# Side-chain changes in a minibinder against a Bacillota DNA-binding protein

The target was a DNA-binding protein from Bacillota.

Target sequence: MEINTKAIGQRIREEREKLELSREEFAEILGLSDYYVGQLERGERQMSLPVLVNIAQCLHVSLDYLIFGSTPFEPSGVQENISFYNFLQNLDPELLSLLSKCSHDELELFKKLIKTILPYLGKKPVP

Starting minibinder: QPIPSRRARRRARRAFRRNRRRFRRAFRREVRGEEPEEVEDEEDEVVLLGAIAGRLLLLLTGLDPDSEEALELAERVGQRAFILFRR

Co-folded model of the target and the binder:
Amino acid sequence: MEINTKAIGQRIREEREKLELSREEFAEILGLSDYYVGQLERGERQMSLPVLVNIAQCLHVSLDYLIFGSTPFEPSGVQENISFYNFLQNLDPELLSLLSKCSHDELELFKKLIKTILPYLGKKPVP
Amino acid sequence: QPIPSRRARRRARRAFRRNRRRFRRAFRREVRGEEPEEVEDEEDEVVLLGAIAGRLLLLLTGLDPDSEEALELAERVGQRAFILFRR
Repeated sequence: MEINTKAIGQRIREEREKLELSREEFAEILGLSDYYVGQLERGERQMSLPVLVNIAQCLHVSLDYLIFGSTPFEPSGVQENISFYNFLQNLDPELLSLLSKCSHDELELFKKLIKTILPYLGKKPVP
Repeated sequence: QPIPSRRARRRARRAFRRNRRRFRRAFRREVRGEEPEEVEDEEDEVVLLGAIAGRLLLLLTGLDPDSEEALELAERVGQRAFILFRR
């Protein structure tokens, strides 16, 4: 199986942007330069396994997804509807019930709070 | 959602620096379980939200709230709150 560094870099950038995480902030969390992160995202630089693991932890994605791009949440046609349905069924029903009671403004606040802290939760020590 | 521009991020960082002392005080109150300070404007609101986010992060990570690491992390969270909430 071939490793596509440009595709890996693109998925890193996409997941970083989903968290509204700037390249500057991302580099700071990873202990890397902004320039180096740019090279990684454009596929212009090889990265070590420890760097890739740190990226996956910061972005809360699997190594499999970063390397190969396989994700149950990426819809495409009919299969998109089935994957999304399976995703919803795996969510905590209590959490879904609580979220359904929230106003739009409350949901936006929760989303921003989650995005504010999520990149830092991935670097926690092993228990 | 698009990431705020470089100019907007610089403004948010400056705004956080102006509020760093207030942020530290708000964060310590959250750690102690004290009533938050009165919120009078948008910057006060972002300070409070950042302090709450910082406290939540410490609870989830188990870091000692008195450690230098915890304060440094809380301040990074506070700065990020100014970036995300002030757009």

All structures and effects described here came from computation, and none was measured experimentally.

## Step 1: T61W

The starting design was the first parent, meaning the best design so far. Its T61, in helix 2, only grazed target L121. Tryptophan here was predicted to weaken binding and was not kept. The ring reached target Y120, L121, K123, K124 and P125, so the contacts alone did not explain the loss.

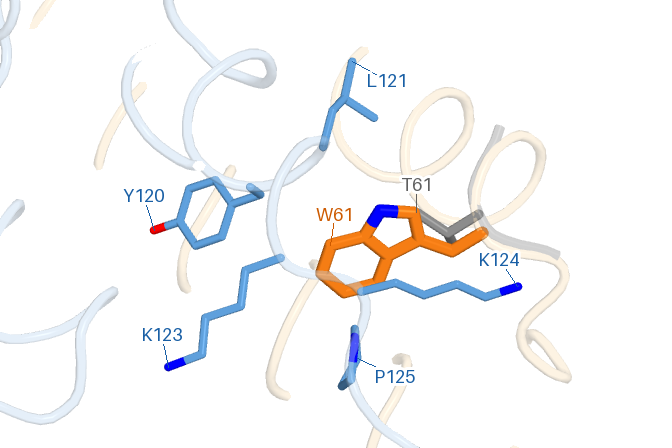
Binder T61W, with the old side chain gray, the new one orange, and target Y120, L121 and K123 to P125 blue. Here and below, any dashes link polar atoms that lie close in one sampled model; the description keeps to bonds found in a majority of the models.

## Step 2: A53I

Binder A53, in helix 2, lightly touched target L113, T116 and I117. With isoleucine, predicted affinity fell sharply, and alanine stayed. The complex could not be modelled reliably, perhaps because a branched side chain did not fit so near the target helix.

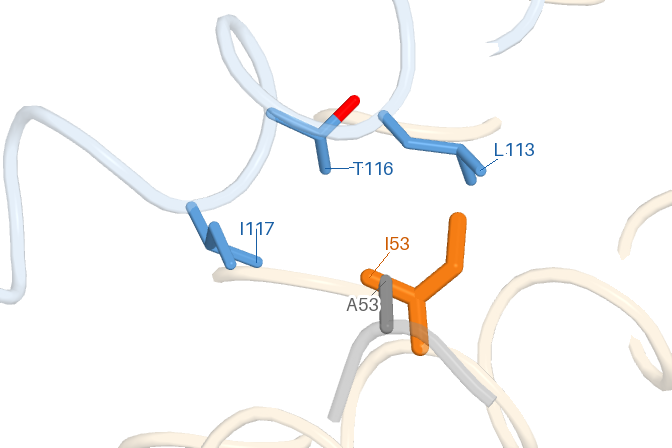
Binder A53I beside target L113, T116 and I117.

## Step 3: R76K

In helix 3, binder R76 rested against target Y120. Lysine left predicted binding essentially unchanged, and the parent stood. K76 preserved both the positive charge and the tyrosine contact, which probably made it an adequate substitute.

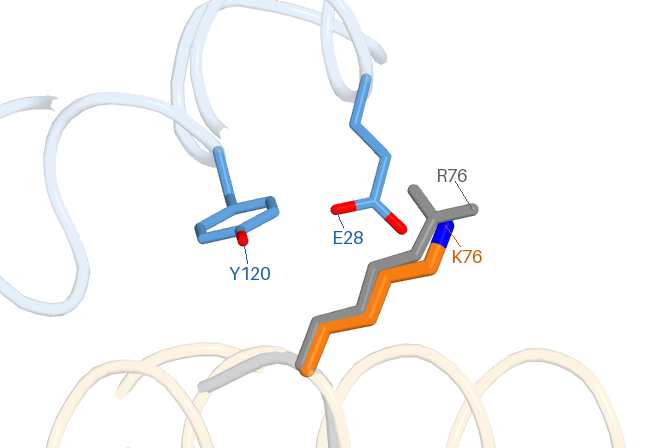
Binder R76K with target E28 and Y120.

## Step 4: A81Q

Binder A81, also in helix 3, made marginal contact with target T116. The modelled interaction got weaker with glutamine, which was discarded. Q81 formed a hydrogen bond to T116, but binder I83 lost target E25 and binder F85 lost target L113. Accommodating the longer side chain may have cost more than the bond returned.

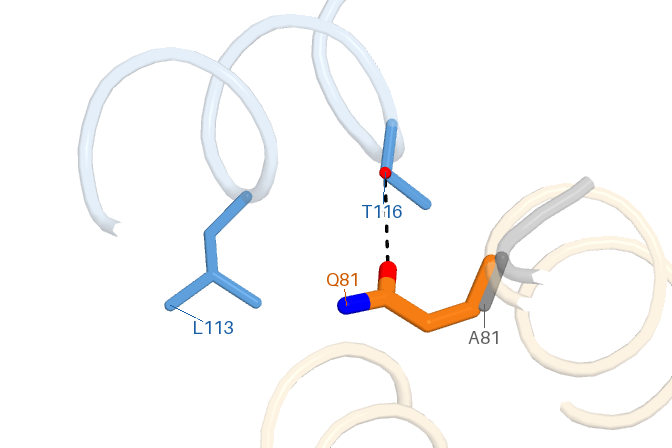
Binder A81Q near target L113 and T116.

## Step 5: P2R

P2, in the binder's N-terminal loop, scarcely reached target E20. Predicted affinity was about the same with arginine, so proline remained. Despite its complementary charge, R2 formed no salt bridge with E20, suggesting that this position was too peripheral to matter much.

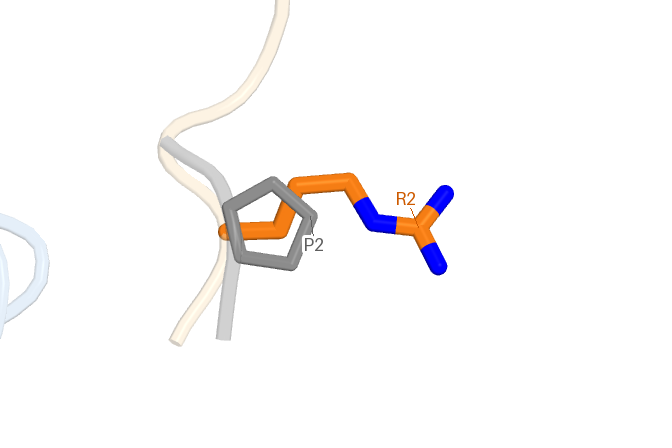
Binder P2R, with no target residue near enough to be drawn.

## Step 6: R80H

From helix 3, binder R80 hydrogen-bonded to the backbone of target L19, E20, K115 and T116. It also lay against L21, E25 and T116 and formed a salt bridge with E25. The histidine variant was expected to be a far weaker binder and was rejected. No dependable binding arrangement emerged. Shorter and mostly neutral, histidine presumably could not link these two target segments as arginine did.

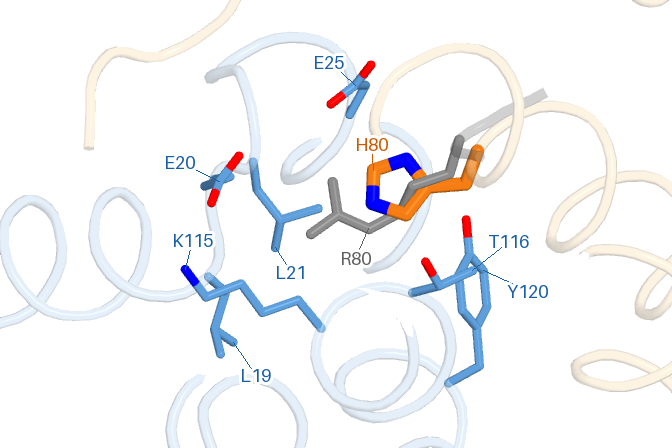
Binder R80H among target L19, E20, L21, E25, K115 and T116.

## Step 7: P2A+L60F+T61W

Binder P2 and T61 only brushed target E20 and L121, respectively, while binder L60 in helix 2 sat against L121. Together, the mutations were predicted to strengthen binding, and this design became the parent.

A2 remained peripheral, and F60 kept the L121 contact. W61 lay along target L121 through P125 and hydrogen-bonded to the backbone of Y120. Binder L63 and L73 gained target P125, although binder L49 and L56 lost target L109 and I117. Since T61W alone had been unfavorable, the tryptophan apparently depended on its accompanying mutations.

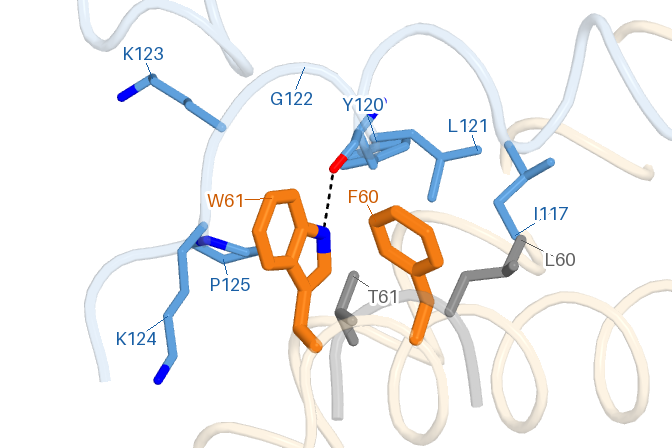
Binder L60F and T61W with target I117 and Y120 through P125.

## Step 8: F60L

This mutation restored leucine at binder position 60, where phenylalanine contacted target L121. Predicted affinity decreased greatly, so F60 was retained. Leucine still met L121, but binder W61 lost target G122 and binder L73 lost target P125. The reversion isolated the importance of F60, whose ring may have helped seat the neighboring tryptophan against the target's C-terminal loop.

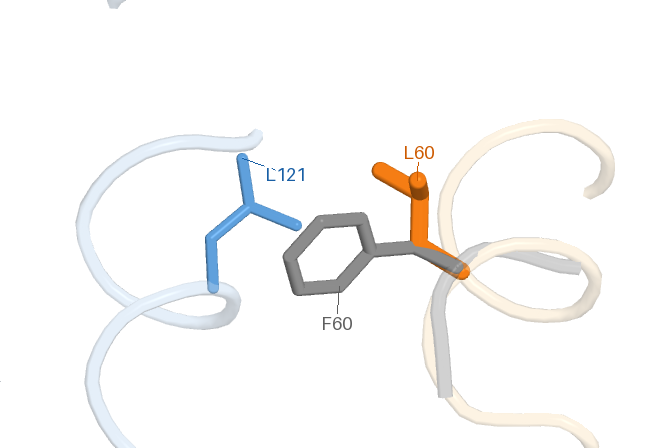
Binder F60L next to target L121.

## Step 9: L57W

Binder L57, in helix 2, nestled against target I117, Y120 and L121. Tryptophan made the modelled interaction much weaker and was dropped. W57 kept I117 and Y120, traded L121 for P125 and hydrogen-bonded to the Y120 backbone. Meanwhile, binder L73 lost Y120, suggesting that the bulky ring disturbed the surrounding fit.

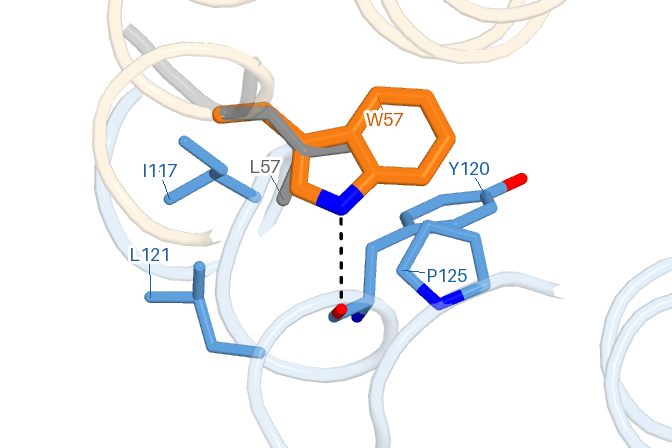
Binder L57W amid target I117, Y120, L121 and P125.

## Step 10: I3V

In the binder's N-terminal loop, I3 touched target E17, E20 and S22. Predicted affinity increased with valine, which was carried forward. V3 held those contacts and added target L21. The smaller branched side chain may have let the loop settle closer to the target.

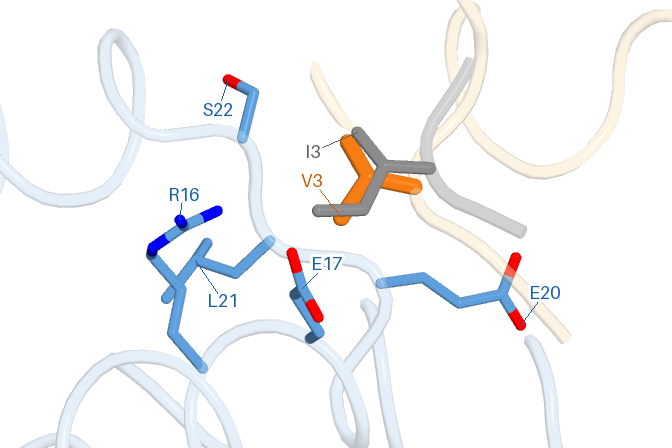
Binder I3V with target R16, E17, E20, L21 and S22.

## Step 11: L63Q

L63, in the loop after the binder's helix 2, leaned on target P125. Glutamine was predicted to weaken binding, leaving the parent in place. Q63 hardly reached P125, and binder W61 lost target G122. A polar amide was probably a poorer partner than leucine for the nonpolar proline ring.

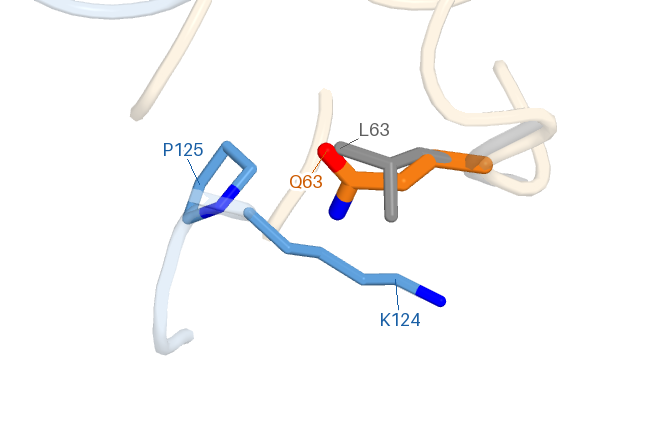
Binder L63Q beside target K124 and P125.

## Step 12: A2L+F60I+L73F

Binder A2 skimmed target E20, binder F60 met target L121, and binder L73 in helix 3 contacted target Y120 and P125. The combination lowered predicted affinity steeply and was set aside.

L2 stayed marginal and I60 still met L121, but F73 retained only a faint touch on Y120. Binder W61 lost target L121 and G122 while gaining side-chain packing with Y120. Removing the F60 ring may have hurt, as in step 8, but its effect could not be separated from the others.

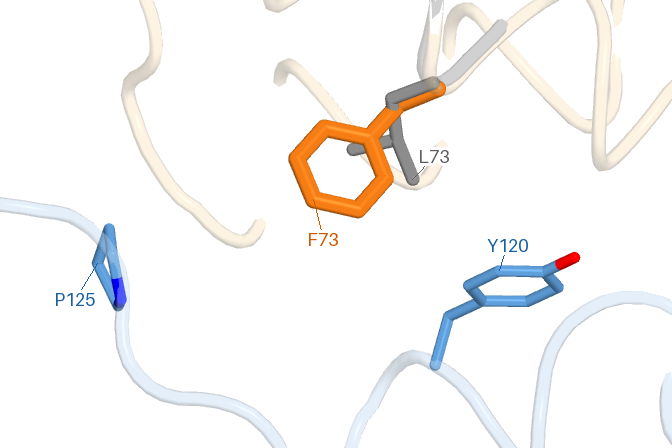
Binder L73F near target Y120 and P125.

## Step 13: W61P

The parent's W61 spanned target L121 through P125 and bonded to the Y120 backbone. With proline, the design was expected to bind far more weakly and was not pursued. It could not be placed on the target with confidence. Proline lacks the indole's broad surface and hydrogen-bond donor, and may also have distorted helix 2.

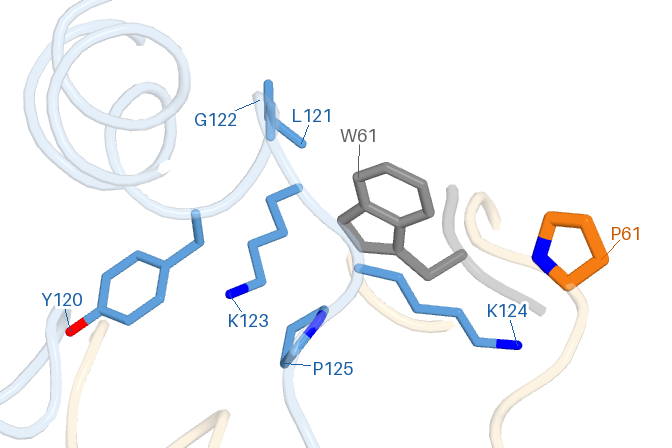
Binder W61P laid onto the parent's pose, with target Y120 through P125.

## Step 14: W61K

Lysine next replaced the same binder tryptophan along target Y120 through P125. The modelled interaction became much weaker, and W61 stayed. K61 hydrogen-bonded to the backbone of target Y120 and K123, but its packing was limited to P125. Polar bonds seemingly could not replace a broad aromatic surface.

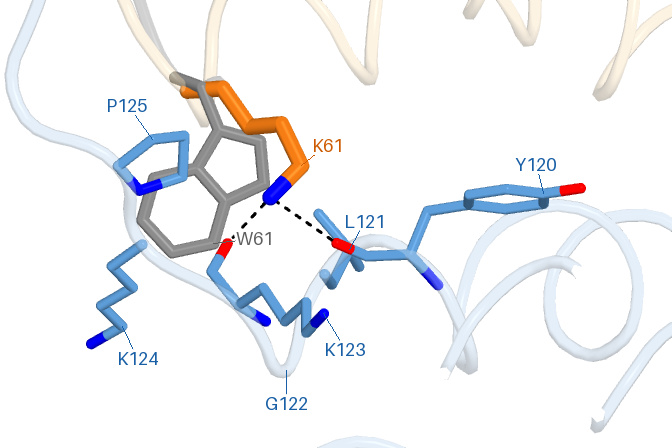
Binder W61K alongside target Y120 through P125.

## Step 15: L73M

Binder L73 bridged target Y120 and P125. Methionine decreased predicted affinity and was not adopted. M73 kept P125 and reached target V126 but gave up Y120. Phenylalanine had also loosened that contact in step 12, so leucine's shape may have been best suited to touching both rings.

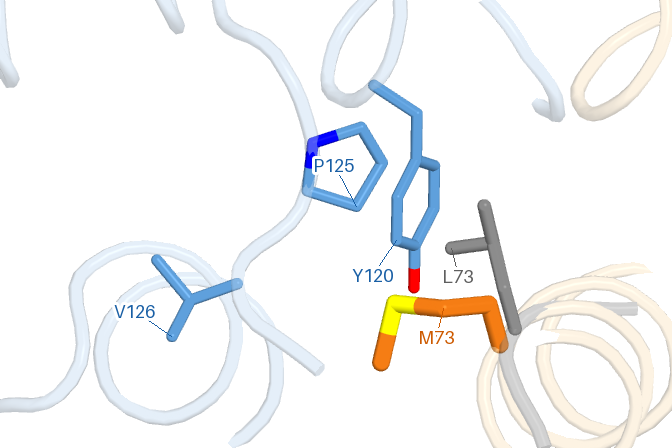
Binder L73M with target Y120, P125 and V126.

## Step 16: L57V

In the current parent, L57 lay against target Y120 and L121. The valine variant was expected to be a stronger binder and became the parent. V57 contacted target I117 and Y120, while binder R87 regained a salt bridge with target E20. Taken with L57W, this suggested a confined site that suited a compact hydrophobic residue.

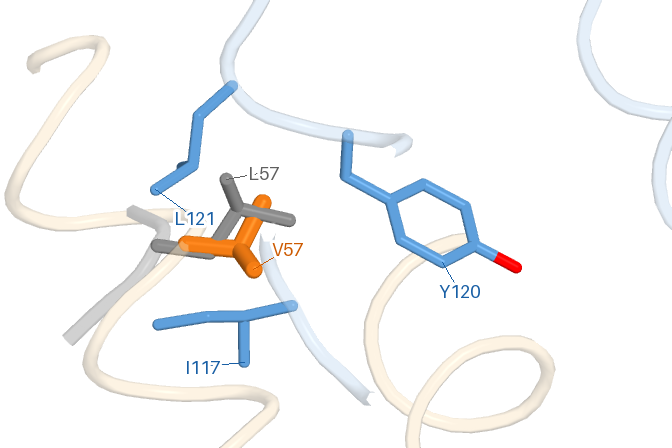
Binder L57V beside target I117, Y120 and L121.

## Step 17: F60Y+L84M+F85R

Binder F60 touched target L121. In helix 3, binder L84 met target E20, K115 and T116, and binder F85 covered target L109, K112 and L113. These mutations were jointly predicted to weaken binding, and none was kept.

Y60 maintained its contact, but M84 lost T116, R85 merely grazed K112, and the salt bridge from binder R87 disappeared. Replacing a hydrophobic ring with a positive charge near a target lysine was a plausible cause, although no variant isolated it.

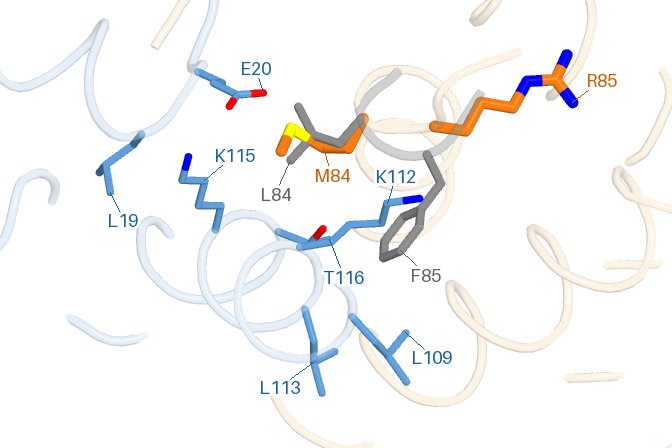
Binder L84M and F85R facing target E20, L109, K112, L113, K115 and T116.

## Step 18: R76K

Binder R76 now rested on target E28 rather than Y120. Lysine made no appreciable difference to predicted affinity, and arginine remained. K76 also contacted E28, suggesting that either long, positive side chain served in this setting.

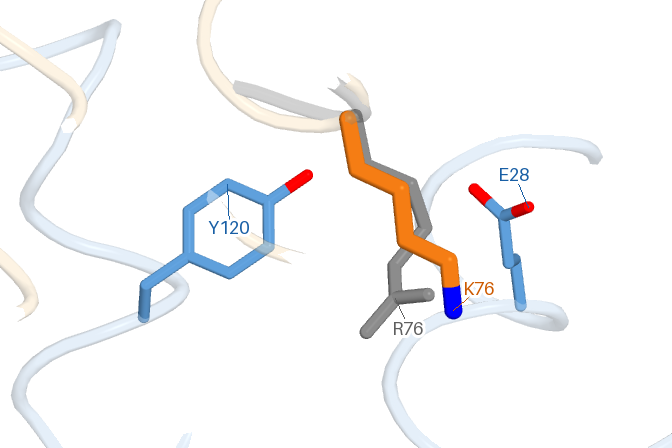
Binder R76K near target E28 and Y120.

## Step 19: Q1Y+V77N+R87Y

Binder Q1 lightly touched target E17, K18 and E20, and binder V77 in helix 3 sat against target Y120. The binder's terminal R87 formed a salt bridge with target E20, close to the like charge of target K112. Predicted binding weakened greatly with the three mutations, and the parent was retained.

No trustworthy model of the complex resulted. A polar residue against Y120 or the loss of the salt bridge could have contributed, but the individual effects remained unresolved.

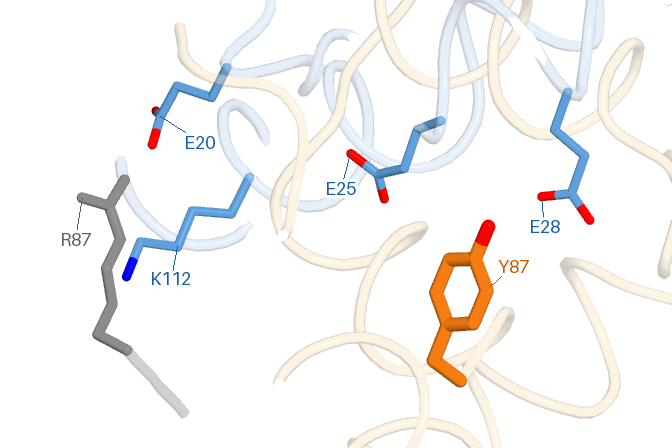
Binder R87Y laid onto the parent's pose, with target E20, E25, E28 and K112.

## The design with P2A+I3V+L57V+L60F+T61W

The best design overall came from step 16. It had a confidently modelled interface and was expected to be a much stronger binder than the starting design.

Final sequence: QAVPSRRARRRARRAFRRNRRRFRRAFRREVRGEEPEEVEDEEDEVVLLGAIAGRLVLLFWGLDPDSEEALELAERVGQRAFILFRR

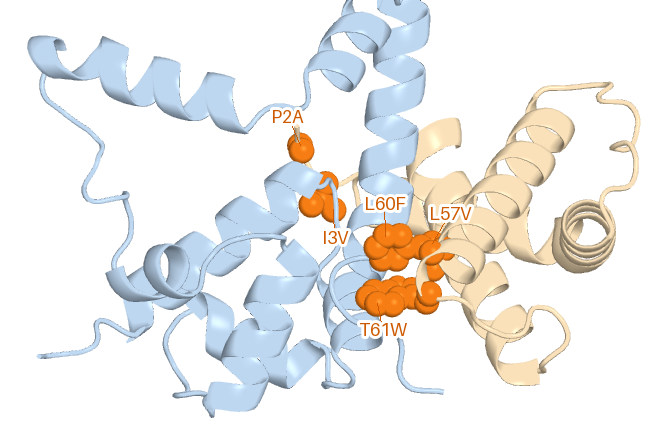
The final complex, with the target pale blue, the binder pale orange and side chains differing from the start as orange spheres.

## What the target wants from a binder

The predictions favored a hydrophobic cluster around target I117 and Y120 through P125. On the binder, this meant tryptophan at 61 supported by phenylalanine at 60, a compact valine at 57, leucines at 63 and 73, and the retained V77. They also favored arginine at binder position 80, linking the target backbone around E20 and T116 while pairing with E25, and valine at binder position 3 against target E17 and E20 through S22.

The favored model kept binder L84 and F85 against the target helix from L109 to T116, and salt bridges from binder R9 and R87 to target E24 and E20, although none of these was tested alone. Binder position 2 tolerated change, and 76 accepted either arginine or lysine.

The predictions argued against enlarging binder A53 or A81, adding bulk at 57, making 63 polar, or replacing F60, W61, L73 or R80. New hydrogen bonds did not rescue predicted affinity where existing packing was lost.